Nanobody mutations at the interface with a bacterial addiction module antitoxin

A glutamate on a helix of the target, a bacterial addiction module antitoxin, is the focus of the starting nanobody's hydrogen bonds. All structures and effects on binding described here are computed predictions, and none has been measured.

Target sequence: MTAPSKTFDFQDRDNLLRDPEQASIYLAECLEDGDMELFQEALRNVAKAQIGGVRAVAEQAHLSRENLYRALSKNGKPQLETVSKMLSALGLKFTVTPAHR

Starting nanobody: QLQLVESGGGLVQAGGSLRLSCTASGSTFGMGWFRQGPGKEREFVAYIYVRTGKTYYADSVKGRFTISRDNAKNTLYLQMNSLKSEDTAVYYCAAGEDFNFEFSVWGKGTRVTVSS

Numbering runs sequentially along each chain and follows no antibody convention. The glutamate, target Glu29, initially meets binder Tyr49, Arg51 and Thr52. Binder Phe99 lies against target Tyr26, Cys30 and Leu38, while other binder aromatics cover target Phe8 and Phe10.

K54Y is predicted to be harmless but brings no gain, so the starting design remains the running best. Tyrosine rests against target Ile25 as lysine does, and its ring finds no additional partner.

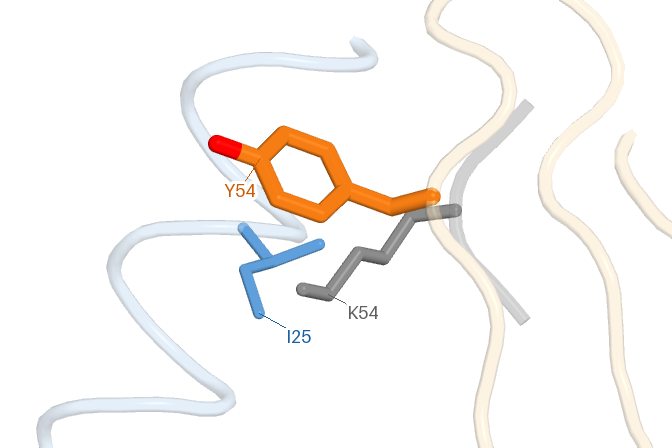
K54Y beside target Ile25, with the old side chain in gray, the new one in orange and the target residue in blue. The close-ups each come from a single predicted structure, whose polar contacts are dashed; the text counts only contacts that most of the models share.

F99L is predicted to strengthen binding and is carried forward. Leucine keeps the backbone hydrogen bond to target Tyr26 and the contacts with Tyr26, Cys30, Leu38, Glu41 and Ala42. Elsewhere, binder Arg51 gains a salt bridge to target Glu29. A branched aliphatic side chain may fit this largely nonpolar patch more comfortably than a rigid ring.

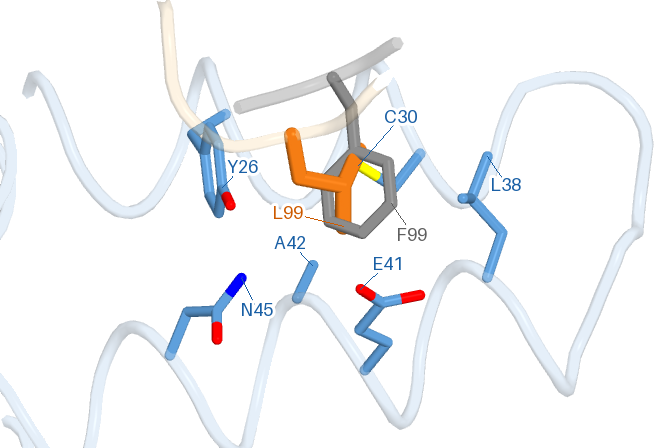
F99L among target Tyr26, Cys30, Leu38, Glu41, Ala42 and Asn45.

F103M ranks about level with the running best and is not kept. Either side chain touches target Phe10, suggesting that this nonpolar contact does not require a ring on the binder.

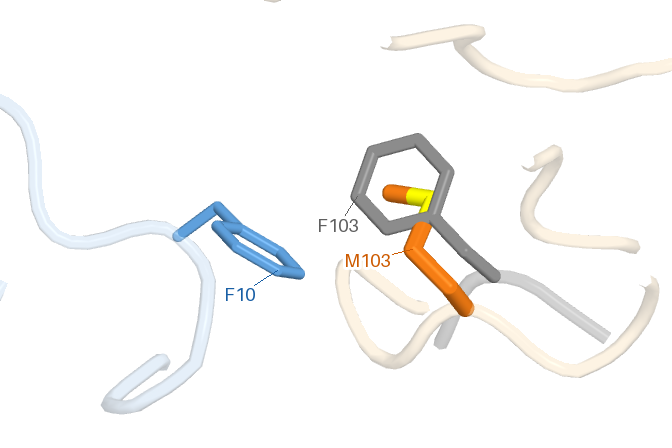
F103M next to target Phe10.

Together, Y49S, R51I and K54F rank far lower and are discarded. The variant cannot be placed reliably on the target. It removes the tyrosine that lies on target Ile25 and Glu29 and the arginine that pairs with Glu29 and Asp33. Both losses are plausible causes, but their effects cannot be separated here.

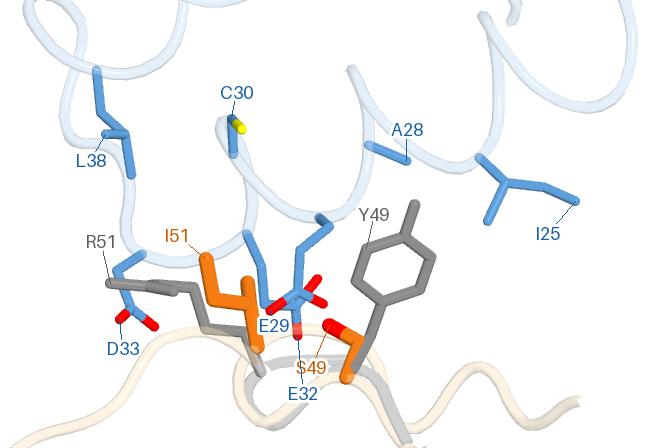
R51I and Y49S laid onto the earlier design's pose, near target Ile25, Glu29, Glu32 and Asp33.

The combination of G30A, R51K and F101L is predicted to improve binding and becomes the running best. Binder residue 30 has no persistent target contact before or after. Lys51 retains the backbone hydrogen bond to target Glu29 and the salt bridge to Asp33, but not the bridge to Glu29. Leu101 stays on target Arg13, Leu16 and Tyr26 while leaving Phe10. Binder Tyr47 reaches target Leu16 and replaces binder Tyr56 as the hydrogen-bond partner of target Gln22. No single mutation can be given the credit.

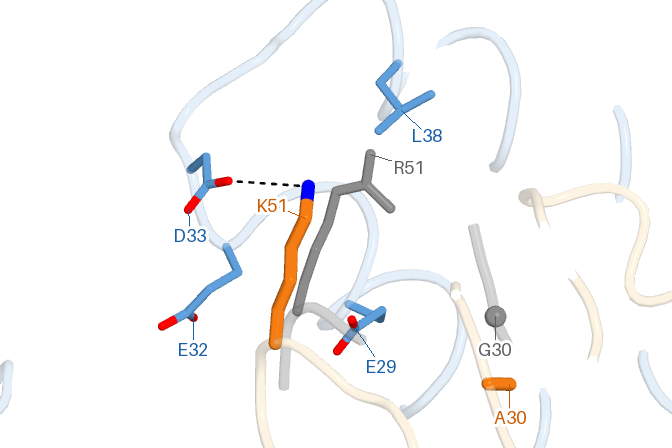
R51K and G30A with target Glu29, Glu32, Asp33 and Leu38.

F29Y, Y56K and L99H are jointly predicted to be very harmful and are dropped. No dependable bound arrangement emerges. In the running best, binder Phe29 and Leu99 both touch target Tyr26 and Cys30, and binder Tyr56 hydrogen-bonds to target Asp19. Adding polar groups to the nonpolar patch may be costly, as may replacing that tyrosine.

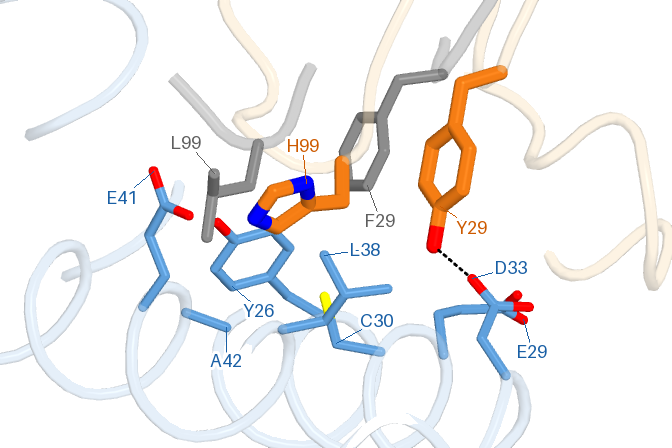
L99H and F29Y near target Tyr26, Glu29, Cys30 and Leu38.

G96A is superior by the score and joins the running best. Neither residue makes a lasting contact with the target, and binder Asn100 loses a hydrogen bond to target Arg13, so the contacts do not explain the gain. Alanine restricts the backbone more than glycine and might steady the loop that carries Leu99.

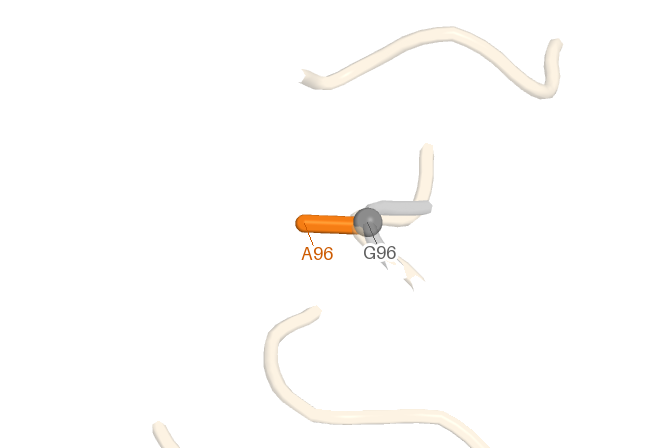
G96A, with no target residue close enough to be drawn.

N100Q leaves predicted binding about the same and is not adopted. Asparagine only grazes target Arg13, whereas glutamine hydrogen-bonds to Arg13 and Glu41. The new bonds may merely repay the cost of taking polar groups out of water.

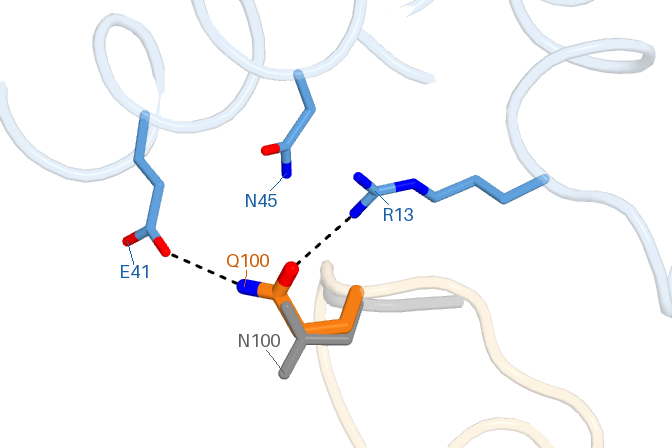
N100Q with target Arg13, Glu41 and Asn45.

Y49R is predicted to weaken binding greatly and is rejected. Tyrosine lies across target Ile25, Tyr26 and Glu29, while the arginine variant has no trustworthy placement. Although the target is acidic here, a positive charge apparently cannot substitute for the packing of the ring.

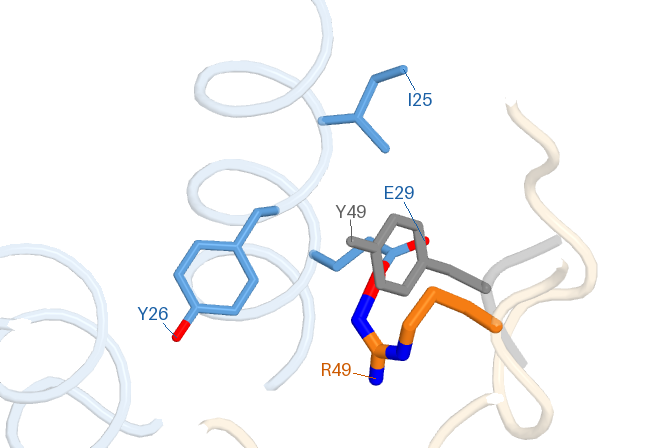
Y49R with target Ile25, Tyr26 and Glu29.

With V50S, the ranking hardly moves and the running best stands. This position hydrogen-bonds to target Glu29 through its backbone, which serine does just as valine does.

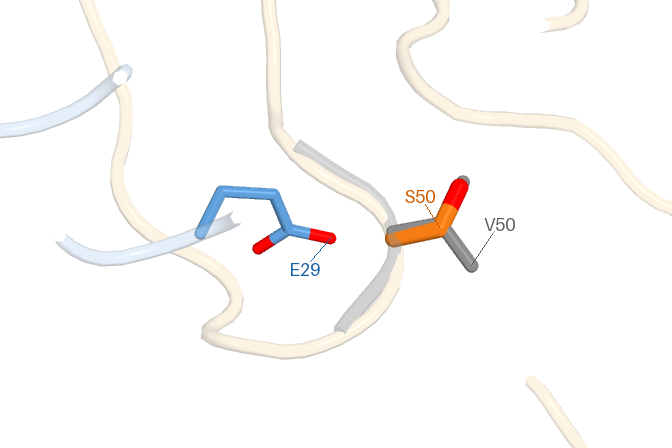
V50S beside target Glu29.

T52K ranks far lower and is set aside. Threonine bonds to target Glu29 through both backbone and hydroxyl and also touches Glu32. Lysine keeps the backbone bond and reaches the main chain of target Ala28 and Leu31, but gives up the side-chain bond to Glu29 and the Glu32 contact. Binder Lys51 also loses its salt bridge to target Asp33. A short hydroxyl side chain seems to suit this network much better than a long cation.

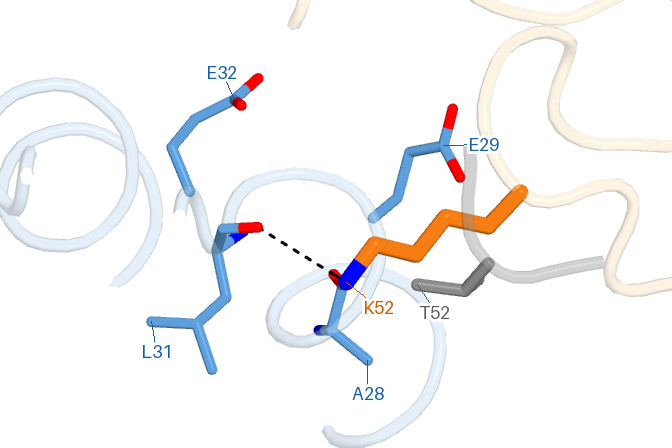
T52K among target Ala28, Glu29, Leu31 and Glu32.

A variant carrying Y47A, Y56N and N100Y is predicted to impair binding and is not retained. The nanobody shifts on the target. Binder residues 47 and 56 now touch only target Phe10, having lost their respective hydrogen bonds to Gln22 and Asp19. Binder Tyr100 engages target Arg13, Glu41 and Asn45, but the combination still falls short, possibly because of the missing rings at 47 and 56.

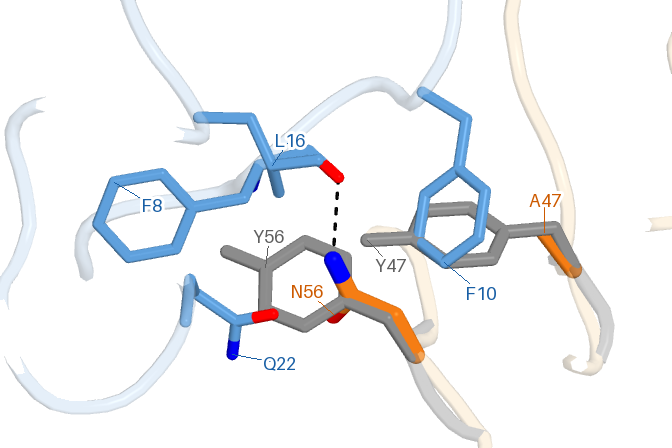
Y56N and Y47A near target Phe8, Phe10, Leu16 and Gln22, with the old binder laid onto the new pose.

V50I is predicted to be neutral, so valine stays. The backbone bond to target Glu29 again persists, consistent with a side chain that contributes little to the interface.

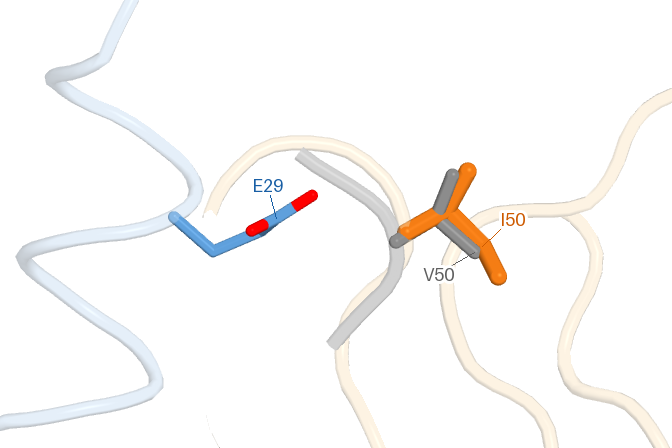
V50I beside target Glu29.

Combined, G53S, L99P and S104G are inferior by the score and are not carried forward. Binder residue 53 still only brushes target Glu29, and residue 104 still lacks a stable partner. Pro99 loses leucine's contact with target Ala42. The binder also moves, and its Tyr47 gains target Phe8 while losing Ile25 and the hydrogen bond to Gln22.

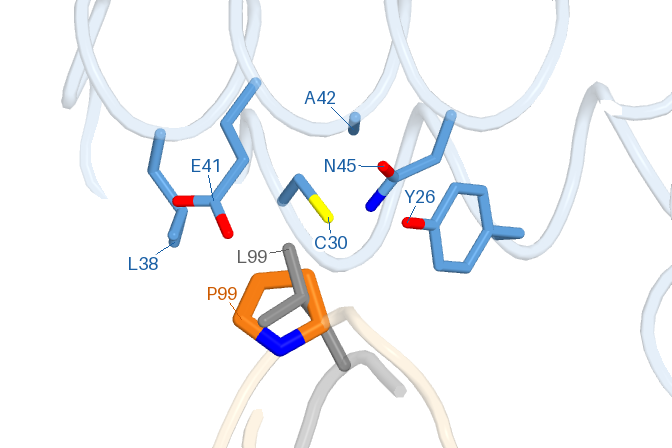
L99P from the combined variant, with target Tyr26, Cys30, Leu38, Glu41 and Ala42.

L99P alone also ranks lower than the running best, which keeps its leucine. Proline preserves the backbone bond to target Tyr26 but no longer reaches Glu41 or Ala42, and binder Tyr47 loses target Leu16 and Ile25. The compact ring probably covers too little of the patch and may alter the loop. This mutation could therefore account for the preceding result.

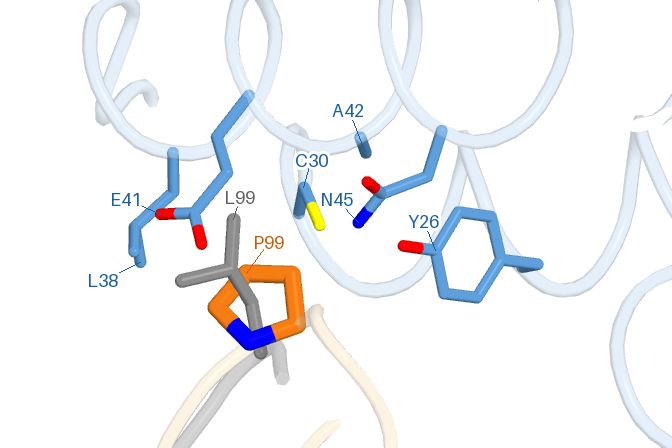
L99P alone, with target Tyr26, Cys30, Leu38, Glu41 and Ala42.

Y56Q is predicted to be harmful and is dropped. Tyrosine hydrogen-bonds to target Asp19 and lies against Glu21 and Gln22, whereas glutamine touches only Gln22. Binder Tyr47 and Lys54 lose contacts too, so the ring may help to seat this whole edge of the nanobody.

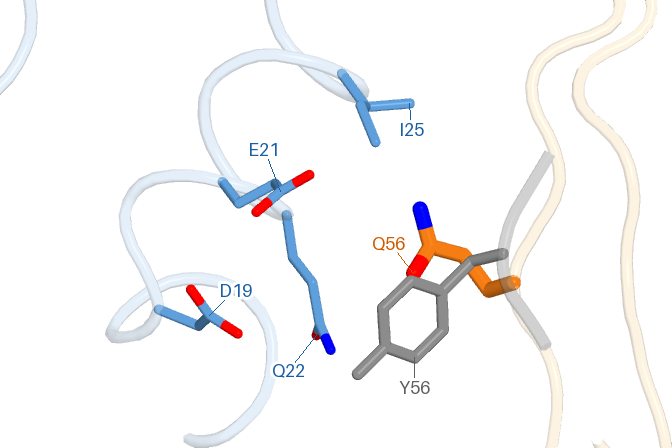
Y56Q with target Asp19, Glu21, Gln22 and Ile25.

The reversion L101F ranks about the same, and leucine is retained. Phenylalanine keeps target Arg13 and Leu16 but loses Tyr26, while binder Arg42 and Asn100 pick up target Phe8 and Arg13, respectively. This suggests that F101L is not the main source of the earlier joint improvement.

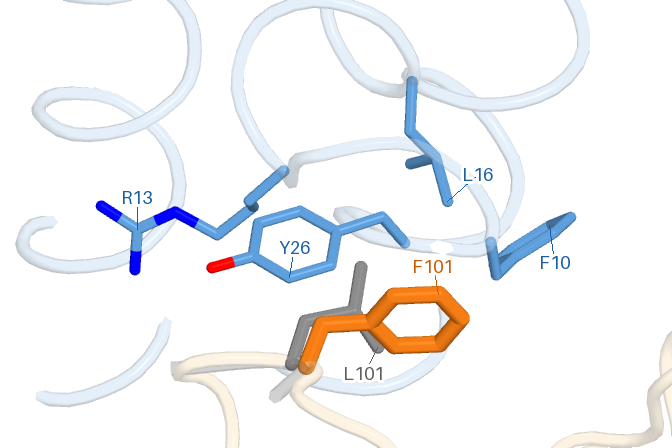
L101F among target Phe10, Arg13, Leu16 and Tyr26.

G53Q is predicted to be harmless without being helpful, so glycine remains. Both residues only skim target Glu29, and the added side chain probably points toward solvent.

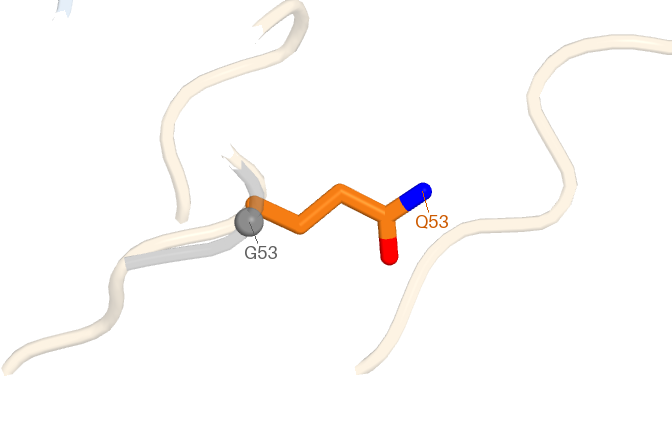
G53Q, with no target residue near enough to be drawn.

Y47Q is predicted to weaken binding and is not kept. Tyrosine spans target Phe10, Leu16 and Ile25 and hydrogen-bonds to Gln22, while glutamine scarcely reaches Phe10. Binder Tyr56 also loses its hold on target Asp19 and Glu21. A broad ring with a polar tip seems well matched to this mixed surface, and the tyrosines at 47 and 56 appear to support each other.

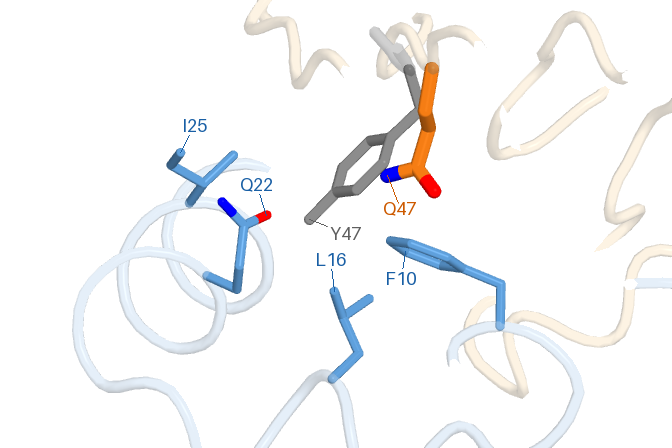
Y47Q with target Phe10, Leu16, Gln22 and Ile25.

The best design overall carries G30A, R51K, G96A, F99L and F101L. It ranks far higher than the starting nanobody, and its interface is predicted with confidence.

Final nanobody: QLQLVESGGGLVQAGGSLRLSCTASGSTFAMGWFRQGPGKEREFVAYIYVKTGKTYYADSVKGRFTISRDNAKNTLYLQMNSLKSEDTAVYYCAAAEDLNLEFSVWGKGTRVTVSS

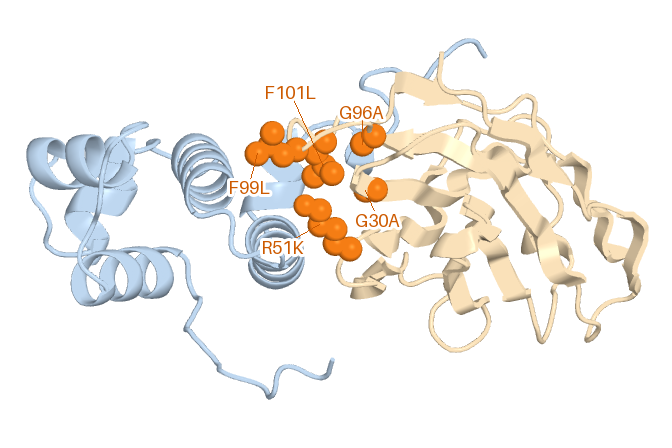
The whole final complex, with the target in pale blue, the binder in pale orange and the side chains that differ from the start as orange spheres.

The predictions favor a binder that surrounds target Glu29 with hydrogen bonds and covers the nonpolar surface beside it. On the binder, this means a tyrosine ring at 49, backbone bonds from 50 to 52, a positive side chain at 51 facing target Asp33, and threonine's short hydroxyl at 52. Leucine at 99 suits the patch formed by target Tyr26, Cys30 and Leu38 better than phenylalanine or proline, with binder Phe29 alongside. Tyrosines at 47 and 56 are preferred for the mixed surface around target Gln22. Alanine is favored over glycine at 96, despite making no steady contact.

Binder positions 50, 53, 54, 100, 101 and 103 tolerate the single mutations tried, without clear gain. The predictions argue against long cations at 49 or 52, proline at 99, and glutamine in place of the tyrosine at 47 or 56. Added polarity at 29 and 99 and loss of the charge at 51 also look risky, although that evidence comes only from combined mutations.